User: Here is the target, the COX assembly mitochondrial protein from Acropora: MAAGKIDDLSEAERDAIISKLMNQEAKMICDPLVKAFLKCSQDRSFSLVWACRKEHRSMKDCIEGYHRRTDFNMWKQEYLRSINSKHAKPDYDLFKK

And here is the starting design, a 78-residue minibinder: SARERRLARLRRAMLEFARHDASPEEKERELRRIKELVREGIELDPENRDLYELLLAAADGYEAGGEAAFREALAAAA

Computed backbone of the complex, before any changes:
């Protein structure tokens, strides 16, 4: 998402986009568990609702844990800082409690 | 119980959808049944709401682009 586009949005619309980006980061932090769930779901259709509950629970717990220990407003400010500096990479470890 | 009967209907629809000899028409019919039953079942099994919602997203993907879109929607919603 381009920085100019996010600057054109209302505060609520901006926060919704940033919340989705924060969740994508949570999935990256929890990547091994996300991959374990997807591997369990491989070659299964809807039966995954019974076959992969443990893998789903583990992935969900990791993602929810990230959101519990990471302050949204601090994450948002670091993200906004990063996109205003063309060469900076976000440092989400700064949000650890 | 009503909860047990609804979950049994959902399981049956999923098995029929998964049959290797199911026609495209049969798969479409069973997919509509699965979506209906999943929406109703969230109230009966709320501890797994997130997983049922994931299945709805995957089902919408399947309707849009078949098995590949099912897998993409599953991964995106996970």
């Amino acid at each position: 998402m381009a920085a100019g586009k996010i600057d054109d949005l209302s505060e609520a619309e901006r926060d919704a986009i940033i919340s989705k980006l924060m969740n994508q980061e949570a999935k990256m932090i929890c990547d091994p568990l996300v991959k374990a769930f997807l591997k369990c779901s491989q070659d299964r259709s809807f039966s995954l609702v019974w076959a992969c509950r443990k893998e789903h629970r583990s992935m969900k717990d990791c993602i929810e844990g990230y959101h519990r220990r990471t302050d949204f407003n601090m994450w948002k400010q670091e993200y906004l800082r990063s996109i205003n500096s063309k060469h900076a990479k976000p440092d989400y470890d700064l949000f650890k409690k | 119980s009503a909860r047990e009967r609804r979950l049994a209907r959902l399981r049956r629809a999923m098995l029929e959808f998964a049959r290797h000899d199911a026609s495209p028409e049969e798969k479409e019919r069973e997919l509509r049944r699965i979506k209906e039953l999943v929406r109703e079942g969230i109230e009966l099994d709320p501890e797994n709401r997130d997983l049922y919602e994931l299945l709805l997203a995957a089902a919408d993907g399947y309707e849009a682009g078949g098995e590949a879109a099912f897998r993409e929607a599953l991964a995106a919603a996970a």

Where do they meet?

Expert: On a mostly helical face of the target. Its Phe37, Leu38, Phe46, Leu48, Val49, Trp50 and Met59 offer nonpolar surface, alongside polar residues such as Lys27, Ser41, Arg53, His56, Lys60 and Glu64. The binder has four helices and begins as the running best, the design each variant is built on and compared with. All structures and binding effects here are computed, not measured.

User: Is the binder predicted to bind better with serine in place of Asn48 and arginine in place of Leu54?

Expert: No, far worse. In helix 3, Asn48 rests against the target's Arg53 and Leu54 against its Phe37, but the variant has no reliable pose. Putting a charge beside that aromatic ring may be costly, though the serine could also be responsible.

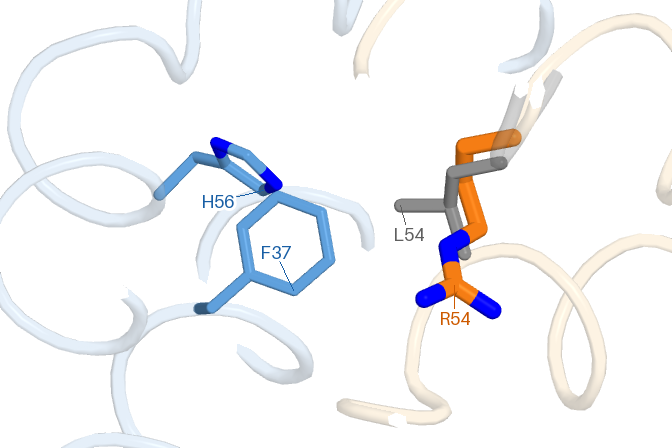
Arginine in place of Leu54 near the target's Phe37 and His56, overlaid on the earlier pose, with the old side chain gray, the new one orange and target residues blue. The close-ups each come from a single predicted structure, whose polar contacts are dashed; the text follows the consensus of the predictions, so the two can differ.

User: Does glutamate in place of Leu74 do anything to predicted binding?

Expert: Yes, it weakens it. Leu74, in helix 4, touches the target's Leu48, and with glutamate the binder's placement becomes uncertain. A carboxylate probably gives up its surrounding water here and gets little back from a hydrocarbon neighbor.

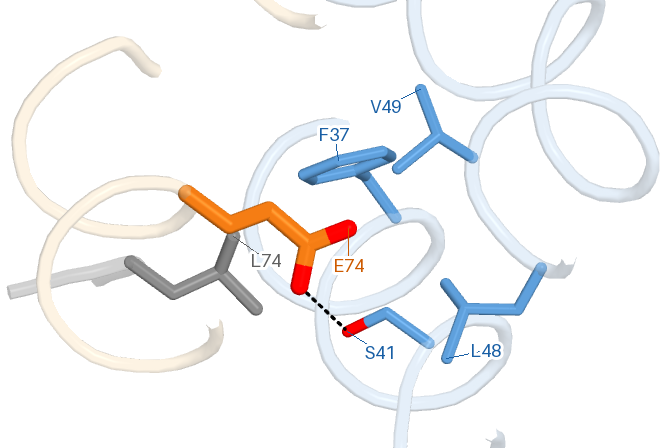
Glutamate in place of Leu74, with the target's Phe37, Ser41, Leu48 and Val49.

User: Do lysine in place of Tyr52 and arginine in place of Ala75 hurt?

Expert: Yes, they hurt predicted binding. Tyr52 in helix 3 meets the target's Val49, and Ala75 in helix 4 meets its Leu38. Both nonpolar contacts are handed to long, charged side chains, a plausible reason why no dependable pose emerges, although their effects cannot be separated.

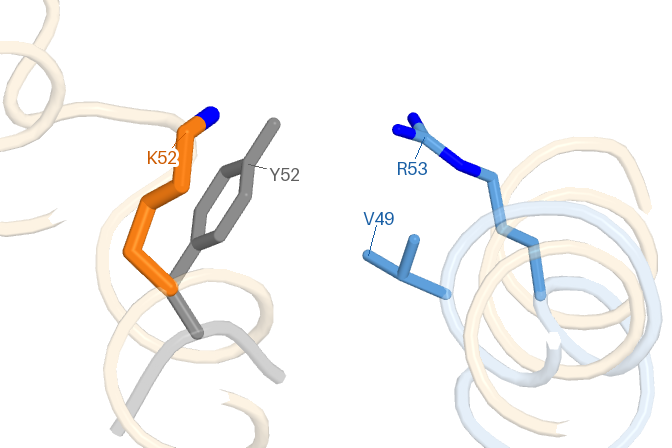
Lysine in place of Tyr52, superimposed on the earlier pose, with the target's Val49 and Arg53.

User: Is binding expected to be lost with isoleucine in place of Ala78?

Expert: No, a gain is predicted, and this variant becomes the running best. Ala78, the binder's last residue, touches the target's Phe37 and Met59 and hydrogen-bonds through its backbone to Lys27. Isoleucine keeps all this and also reaches the target's Leu38, so the larger branched side chain seems to fill the nonpolar patch more fully.

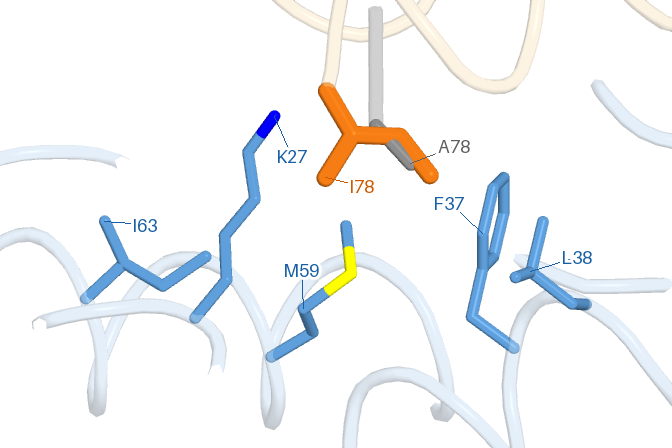
Isoleucine in place of Ala78, with the target's Lys27, Phe37, Leu38, Met59 and Ile63.

User: Is modelled binding better with arginine in place of Leu51 and glycine in place of Ala76?

Expert: No, much worse, with no trustworthy pose. Leu51, in helix 3, nestles among the target's Phe37, Leu48, Val49, Arg53 and His56, while Ala76 only grazes its Lys27. Arginine would bring a positive charge into largely nonpolar surroundings near the target's own arginine. That is the likelier problem, but glycine could also loosen the end of helix 4.

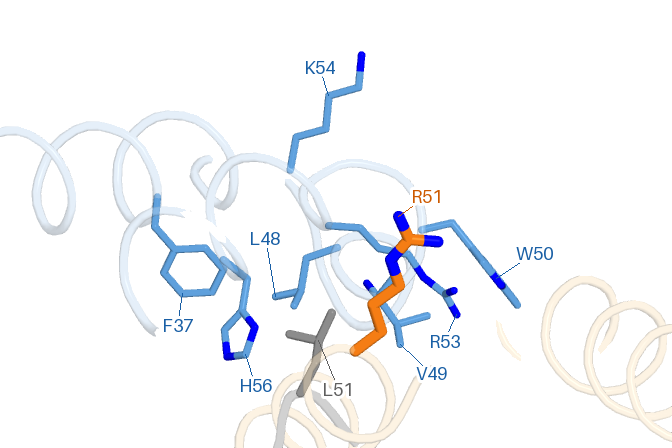
Arginine in place of Leu51, overlaid on the earlier pose, with target residues including Phe37, Val49, Arg53 and His56.

User: Do tyrosine in place of Leu51 and histidine in place of Arg71 change the prediction at all?

Expert: Yes, predicted binding weakens. Tyrosine still meets the target's Val49 and His56 and hydrogen-bonds to the Val49 backbone, but leaves Phe37, Leu48 and Arg53. In helix 4, Arg71 hydrogen-bonds to the backbone of the target's Ser41 and Arg44, whereas histidine reaches only Arg44. The binder's Asp45 also loses its salt bridge to the target's Arg53. Either ring may be an awkward fit.

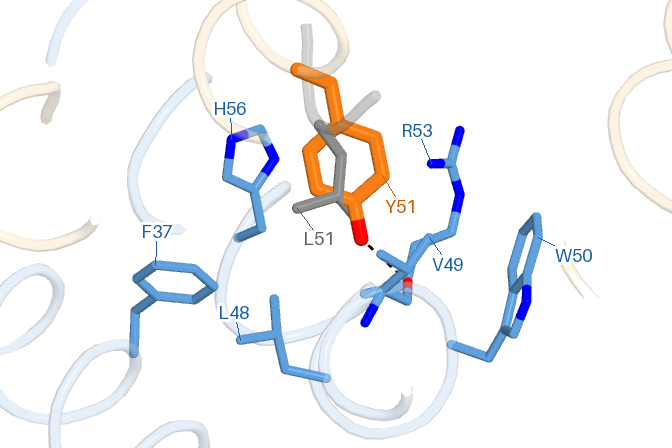
Tyrosine in place of Leu51, with target residues including Phe37, Leu48, Val49 and His56.

User: Would glutamate in place of Arg11 and leucine in place of Phe17 hurt?

Expert: Yes, binding is predicted to suffer. Both lie in helix 1. Arg11 lies against the target's Trp50, whereas glutamate finds no lasting partner. Leucine keeps the contact of Phe17 with the target's Phe46, but the binder's Leu31 loses touch with that ring. Poorer cover of either aromatic residue could account for the decline.

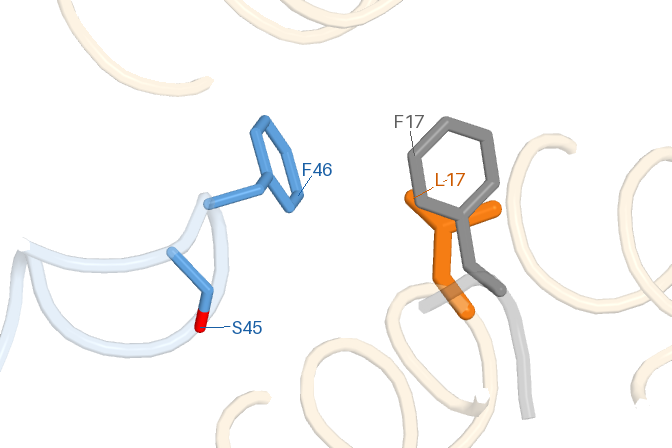
Leucine in place of Phe17, with the target's Ser45 and Phe46.

User: Is predicted binding lost with glutamine in place of Ile78?

Expert: Yes, it declines sharply, and the pose becomes unreliable. Isoleucine sits against the target's Phe37, Leu38 and Met59. Glutamine offers bulk but ends in a polar amide, which suggests that bulk helps here only if it is nonpolar.

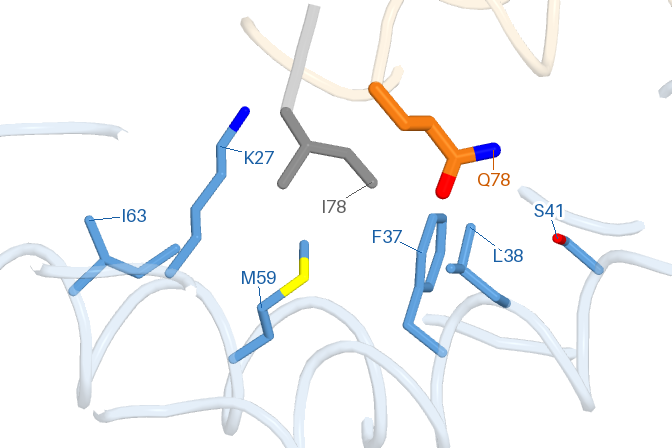
Glutamine in place of Ile78, with target residues including Phe37, Leu38 and Met59.

User: Should the binder bind better with valine in place of Leu55 and glutamine in place of Arg71?

Expert: Yes, far better by prediction, and both replacements enter the running best. In helix 3, valine keeps the leucine's contacts with the target's Phe46, Leu48 and Val49. Glutamine trades the arginine's hydrogen bonds for new ones to the target's Leu38 backbone and Ser41, and touches Gln42. The binder's Glu67 also gains a hydrogen bond to the target's Ser45 backbone, despite nearing the like-charged Asp43. The shorter side chains may seat the binder more snugly, but neither can take the credit alone.

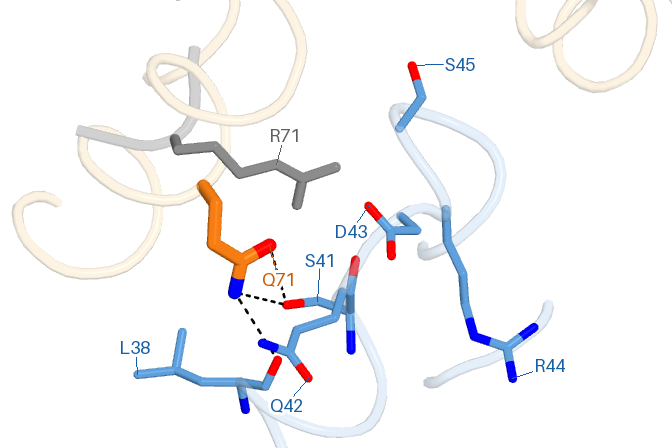
Glutamine in place of Arg71, with target residues including Leu38, Ser41, Gln42 and Arg44.

User: Do serine in place of Phe17 and arginine in place of Asn48 have any computed effect?

Expert: Yes, they greatly weaken predicted binding. Serine only brushes the target's Phe46, which phenylalanine covers. Arginine keeps the asparagine's contact with the target's Arg53 and reaches Trp50, but brings like charges together, and the salt bridge from the binder's Asp45 disappears. Lost packing and repulsion may both contribute.

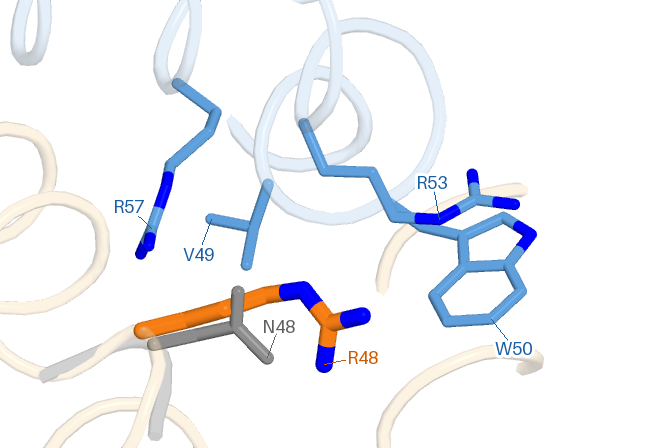
Arginine in place of Asn48, with the target's Val49, Trp50, Arg53 and Arg57.

User: Do glutamine in place of Asp50 and valine in place of Ala59 hurt the binder?

Expert: Yes, they hurt predicted binding badly. Asp50, in helix 3, forms a salt bridge with the target's Lys60, though it also lies near the like-charged Glu64. Neutral glutamine barely reaches either. Valine, further along that helix, touches the target's Phe46 as alanine does. The missing salt bridge is a plausible cause, as is crowding by valine.

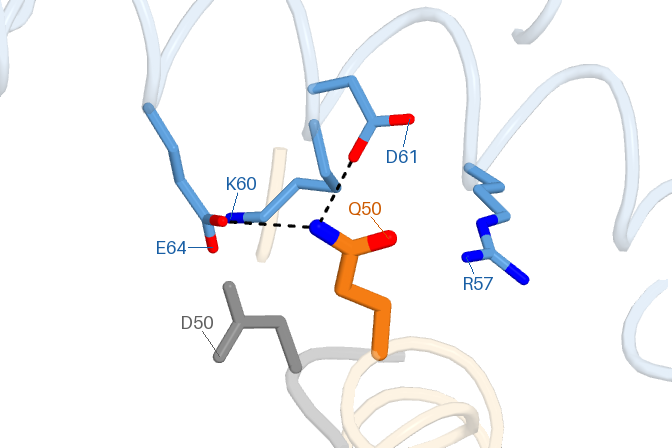
Glutamine in place of Asp50, with the old binder overlaid on the new pose, near the target's Arg57, Lys60, Asp61 and Glu64.

User: Is modelled binding lost with alanine in place of Met14 and phenylalanine in place of Tyr52?

Expert: No, it is predicted to improve, and the running best takes on both. In helix 1, alanine still touches the target's Phe46 and Trp50, as methionine does, while phenylalanine has only a faint version of the tyrosine's contact with Val49. The binder's Asn48 gains a hydrogen bond to the target's Arg53 and its Leu74 reaches Leu38, but the Asp45 salt bridge goes and Leu51 leaves the target's Phe37. These exchanges do not clearly explain the gain.

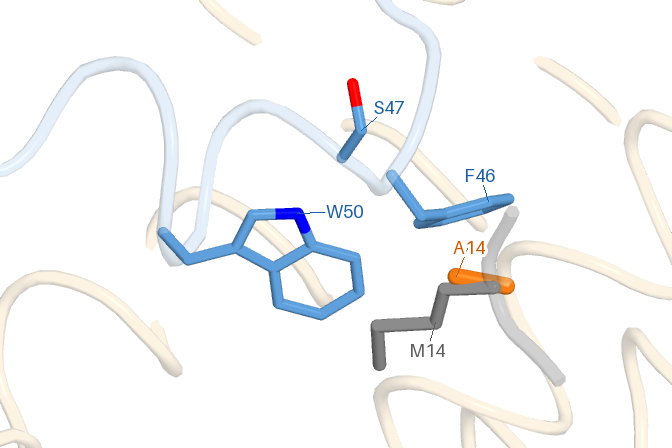
Alanine in place of Met14, with the target's Phe46, Ser47 and Trp50.

User: Is binding predicted to be better with phenylalanine in place of Asp50?

Expert: No, worse. The ring lies against the target's His56, Met59 and Lys60, but cannot form the aspartate's salt bridge with Lys60. The added packing apparently does not repay the lost charge pair.

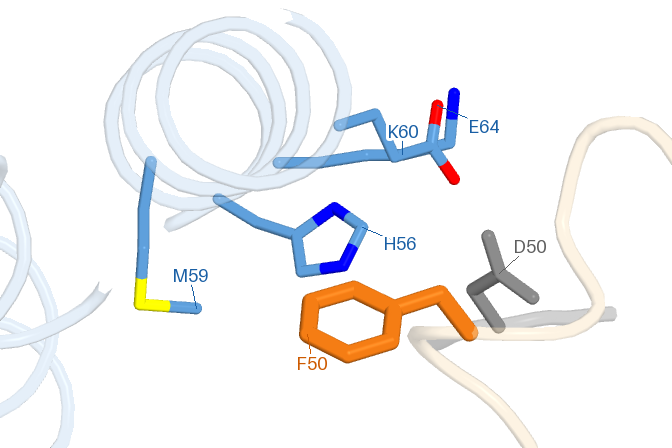
Phenylalanine in place of Asp50, with the target's His56, Met59, Lys60 and Glu64.

User: On the present running best, does glutamine in place of Ile78 do anything?

Expert: Yes, it again weakens predicted binding severely. Here isoleucine touches the target's Lys27, Phe37, Leu38 and Met59, with its backbone hydrogen-bonded to Asn23. Glutamine leaves no credible pose. The same result in a different background supports a preference for a nonpolar side chain.

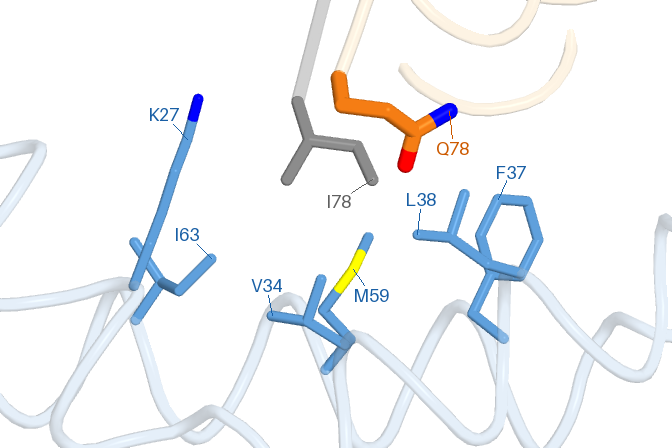
Glutamine in place of Ile78, with target residues including Lys27, Phe37, Leu38 and Met59.

User: Does glutamine in place of Arg11 hurt?

Expert: No, predicted binding is essentially unchanged, and the running best keeps arginine. Glutamine also lies against the target's Trp50, so the positive charge seems dispensable, although glutamate earlier fails to hold that contact. The binder's Ile78 loses its backbone hydrogen bond to the target's Asn23 at no evident cost.

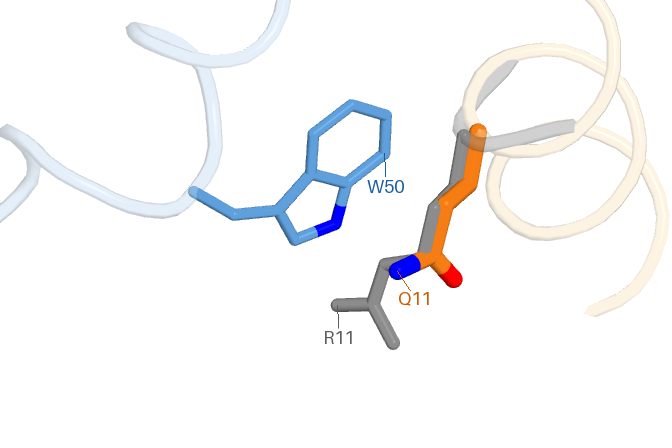
Glutamine in place of Arg11, with the target's Trp50.

User: Is predicted binding lost with arginine in place of Leu54 and methionine in place of Ala59?

Expert: Yes, it drops steeply. Arginine abandons the leucine's contact with the target's Phe37 and hydrogen-bonds to His56. Methionine keeps the alanine's contact with the target's Phe46, but the binder's Val55 loses its own, perhaps through crowding. Arginine at 54 and a larger residue at 59 have each appeared in another much weaker variant, but never alone, so both remain suspects.

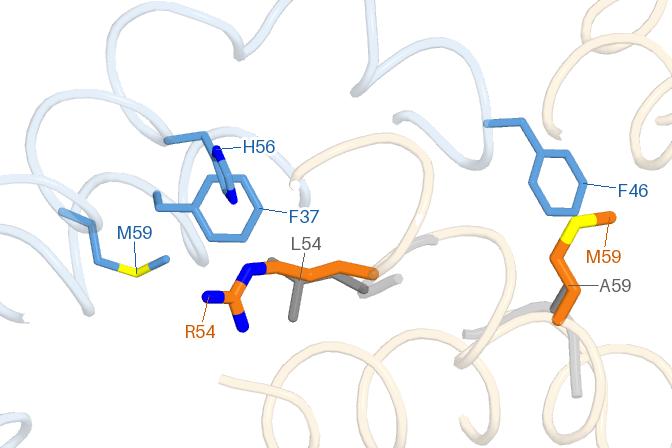
Arginine in place of Leu54 and methionine in place of Ala59, with the target's Phe37, Phe46, His56 and Met59.

User: Is computed binding better with threonine in place of Phe70?

Expert: No, worse. Phe70, in helix 4, spans the target's Ser45, Phe46 and Leu48, while threonine makes no persistent contact. The binder's Val55 and Ala58 pick up the target's Leu48 and Phe46 respectively, but this seems a poor substitute for the reach of the ring.

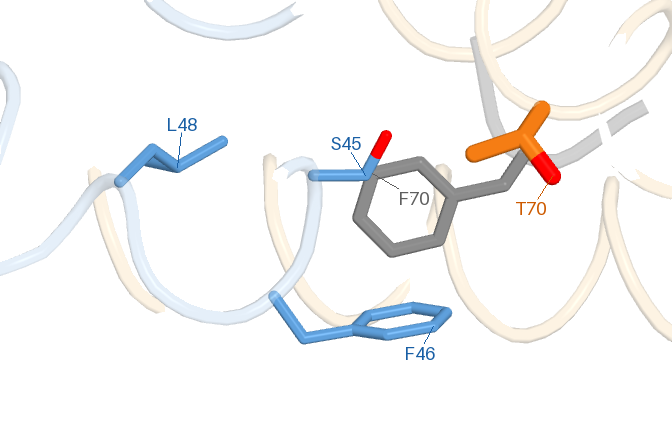
Threonine in place of Phe70, with the target's Ser45, Phe46 and Leu48.

User: Does tyrosine in place of Leu51 have any effect on its own?

Expert: Yes, it weakens predicted binding. Leucine now touches the target's Val49 and His56. Tyrosine adds Phe37, Leu48 and Arg53, plus a hydrogen bond to the Leu48 backbone, so its own contacts do not explain the decline. However, the binder's Asn48 loses its hydrogen bond to the target's Arg53, and its Leu74 leaves Leu38. The bulky ring may gain contacts at the expense of the wider fit.

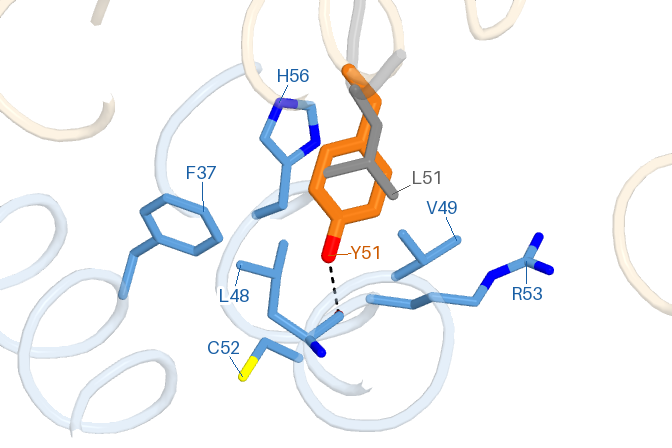
Tyrosine in place of Leu51, with target residues including Phe37, Leu48, Val49, Arg53 and His56.

User: Do glutamate in place of Asp50 and isoleucine in place of Phe70 hurt?

Expert: Yes, predicted binding suffers heavily. Glutamate preserves the salt bridge with the target's Lys60, but isoleucine, like threonine, loses the ring's hold on Ser45, Phe46 and Leu48. The binder's Gln71 and Leu74 also lose contact with the target's Leu38. Removing the ring is the likelier cause, though the longer acid may contribute.

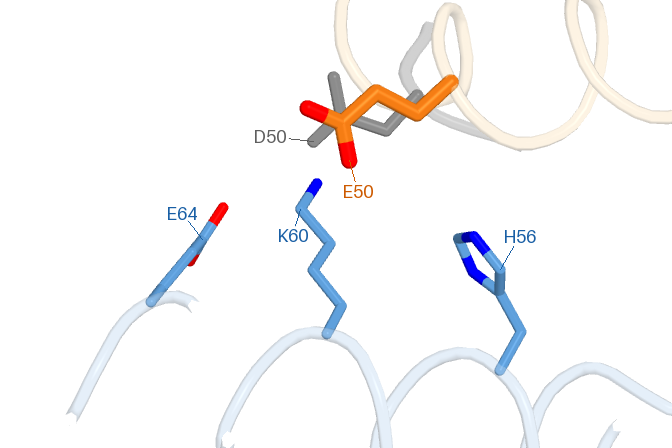
Glutamate in place of Asp50, with the target's His56, Lys60 and Glu64.

User: Which design comes out best overall?

Expert: The one carrying Ala14, Phe52, Val55, Gln71 and Ile78. It has a confidently modelled interface and is predicted to bind far better than the start: SARERRLARLRRAALEFARHDASPEEKERELRRIKELVREGIELDPENRDLFELVLAAADGYEAGGEAAFQEALAAAI

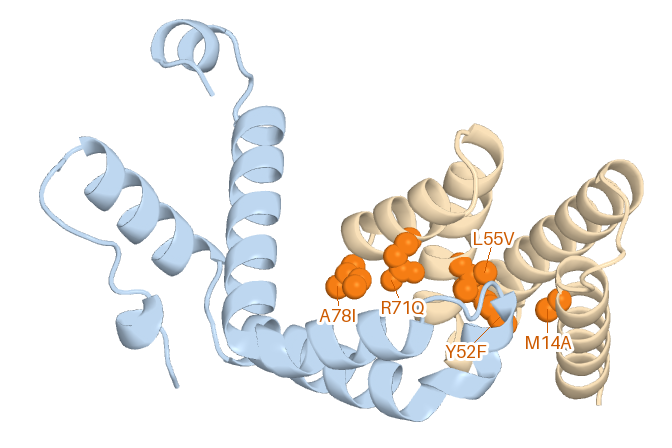
The final complex, with the target pale blue, the binder pale orange and the side chains that differ from the start shown as orange spheres.

User: What does this target want from a binder?

Expert: The predictions favor well-fitted nonpolar cover of two patches. The target's Phe46 is surrounded by the binder's Ala14, Phe17, Leu31, Ile34, Val55, Ala59 and Phe70. The target's Phe37, Leu38, Leu48 and Met59 are covered between them by the binder's Leu54, Leu74, Ala75 and Ile78. Single replacements support a large aromatic residue at binder position 70, leucine over tyrosine at 51, leucine over an acid at 74, and a branched nonpolar residue at 78. A ring at 17 and small residues at 14, 55 and 59 are favored only by paired replacements.

At the polar edges, the predictions favor aspartate at binder position 50 opposite the target's Lys60 and, less certainly, glutamine at 71 by its Ser41 and asparagine at 48 by its Arg53. Arginine and glutamine serve about equally at 11, beside the target's Trp50.

They argue against charged or polar groups on the nonpolar patches, extra positive charge near the target's Arg53, and bulk that adds local contacts while disturbing those around it.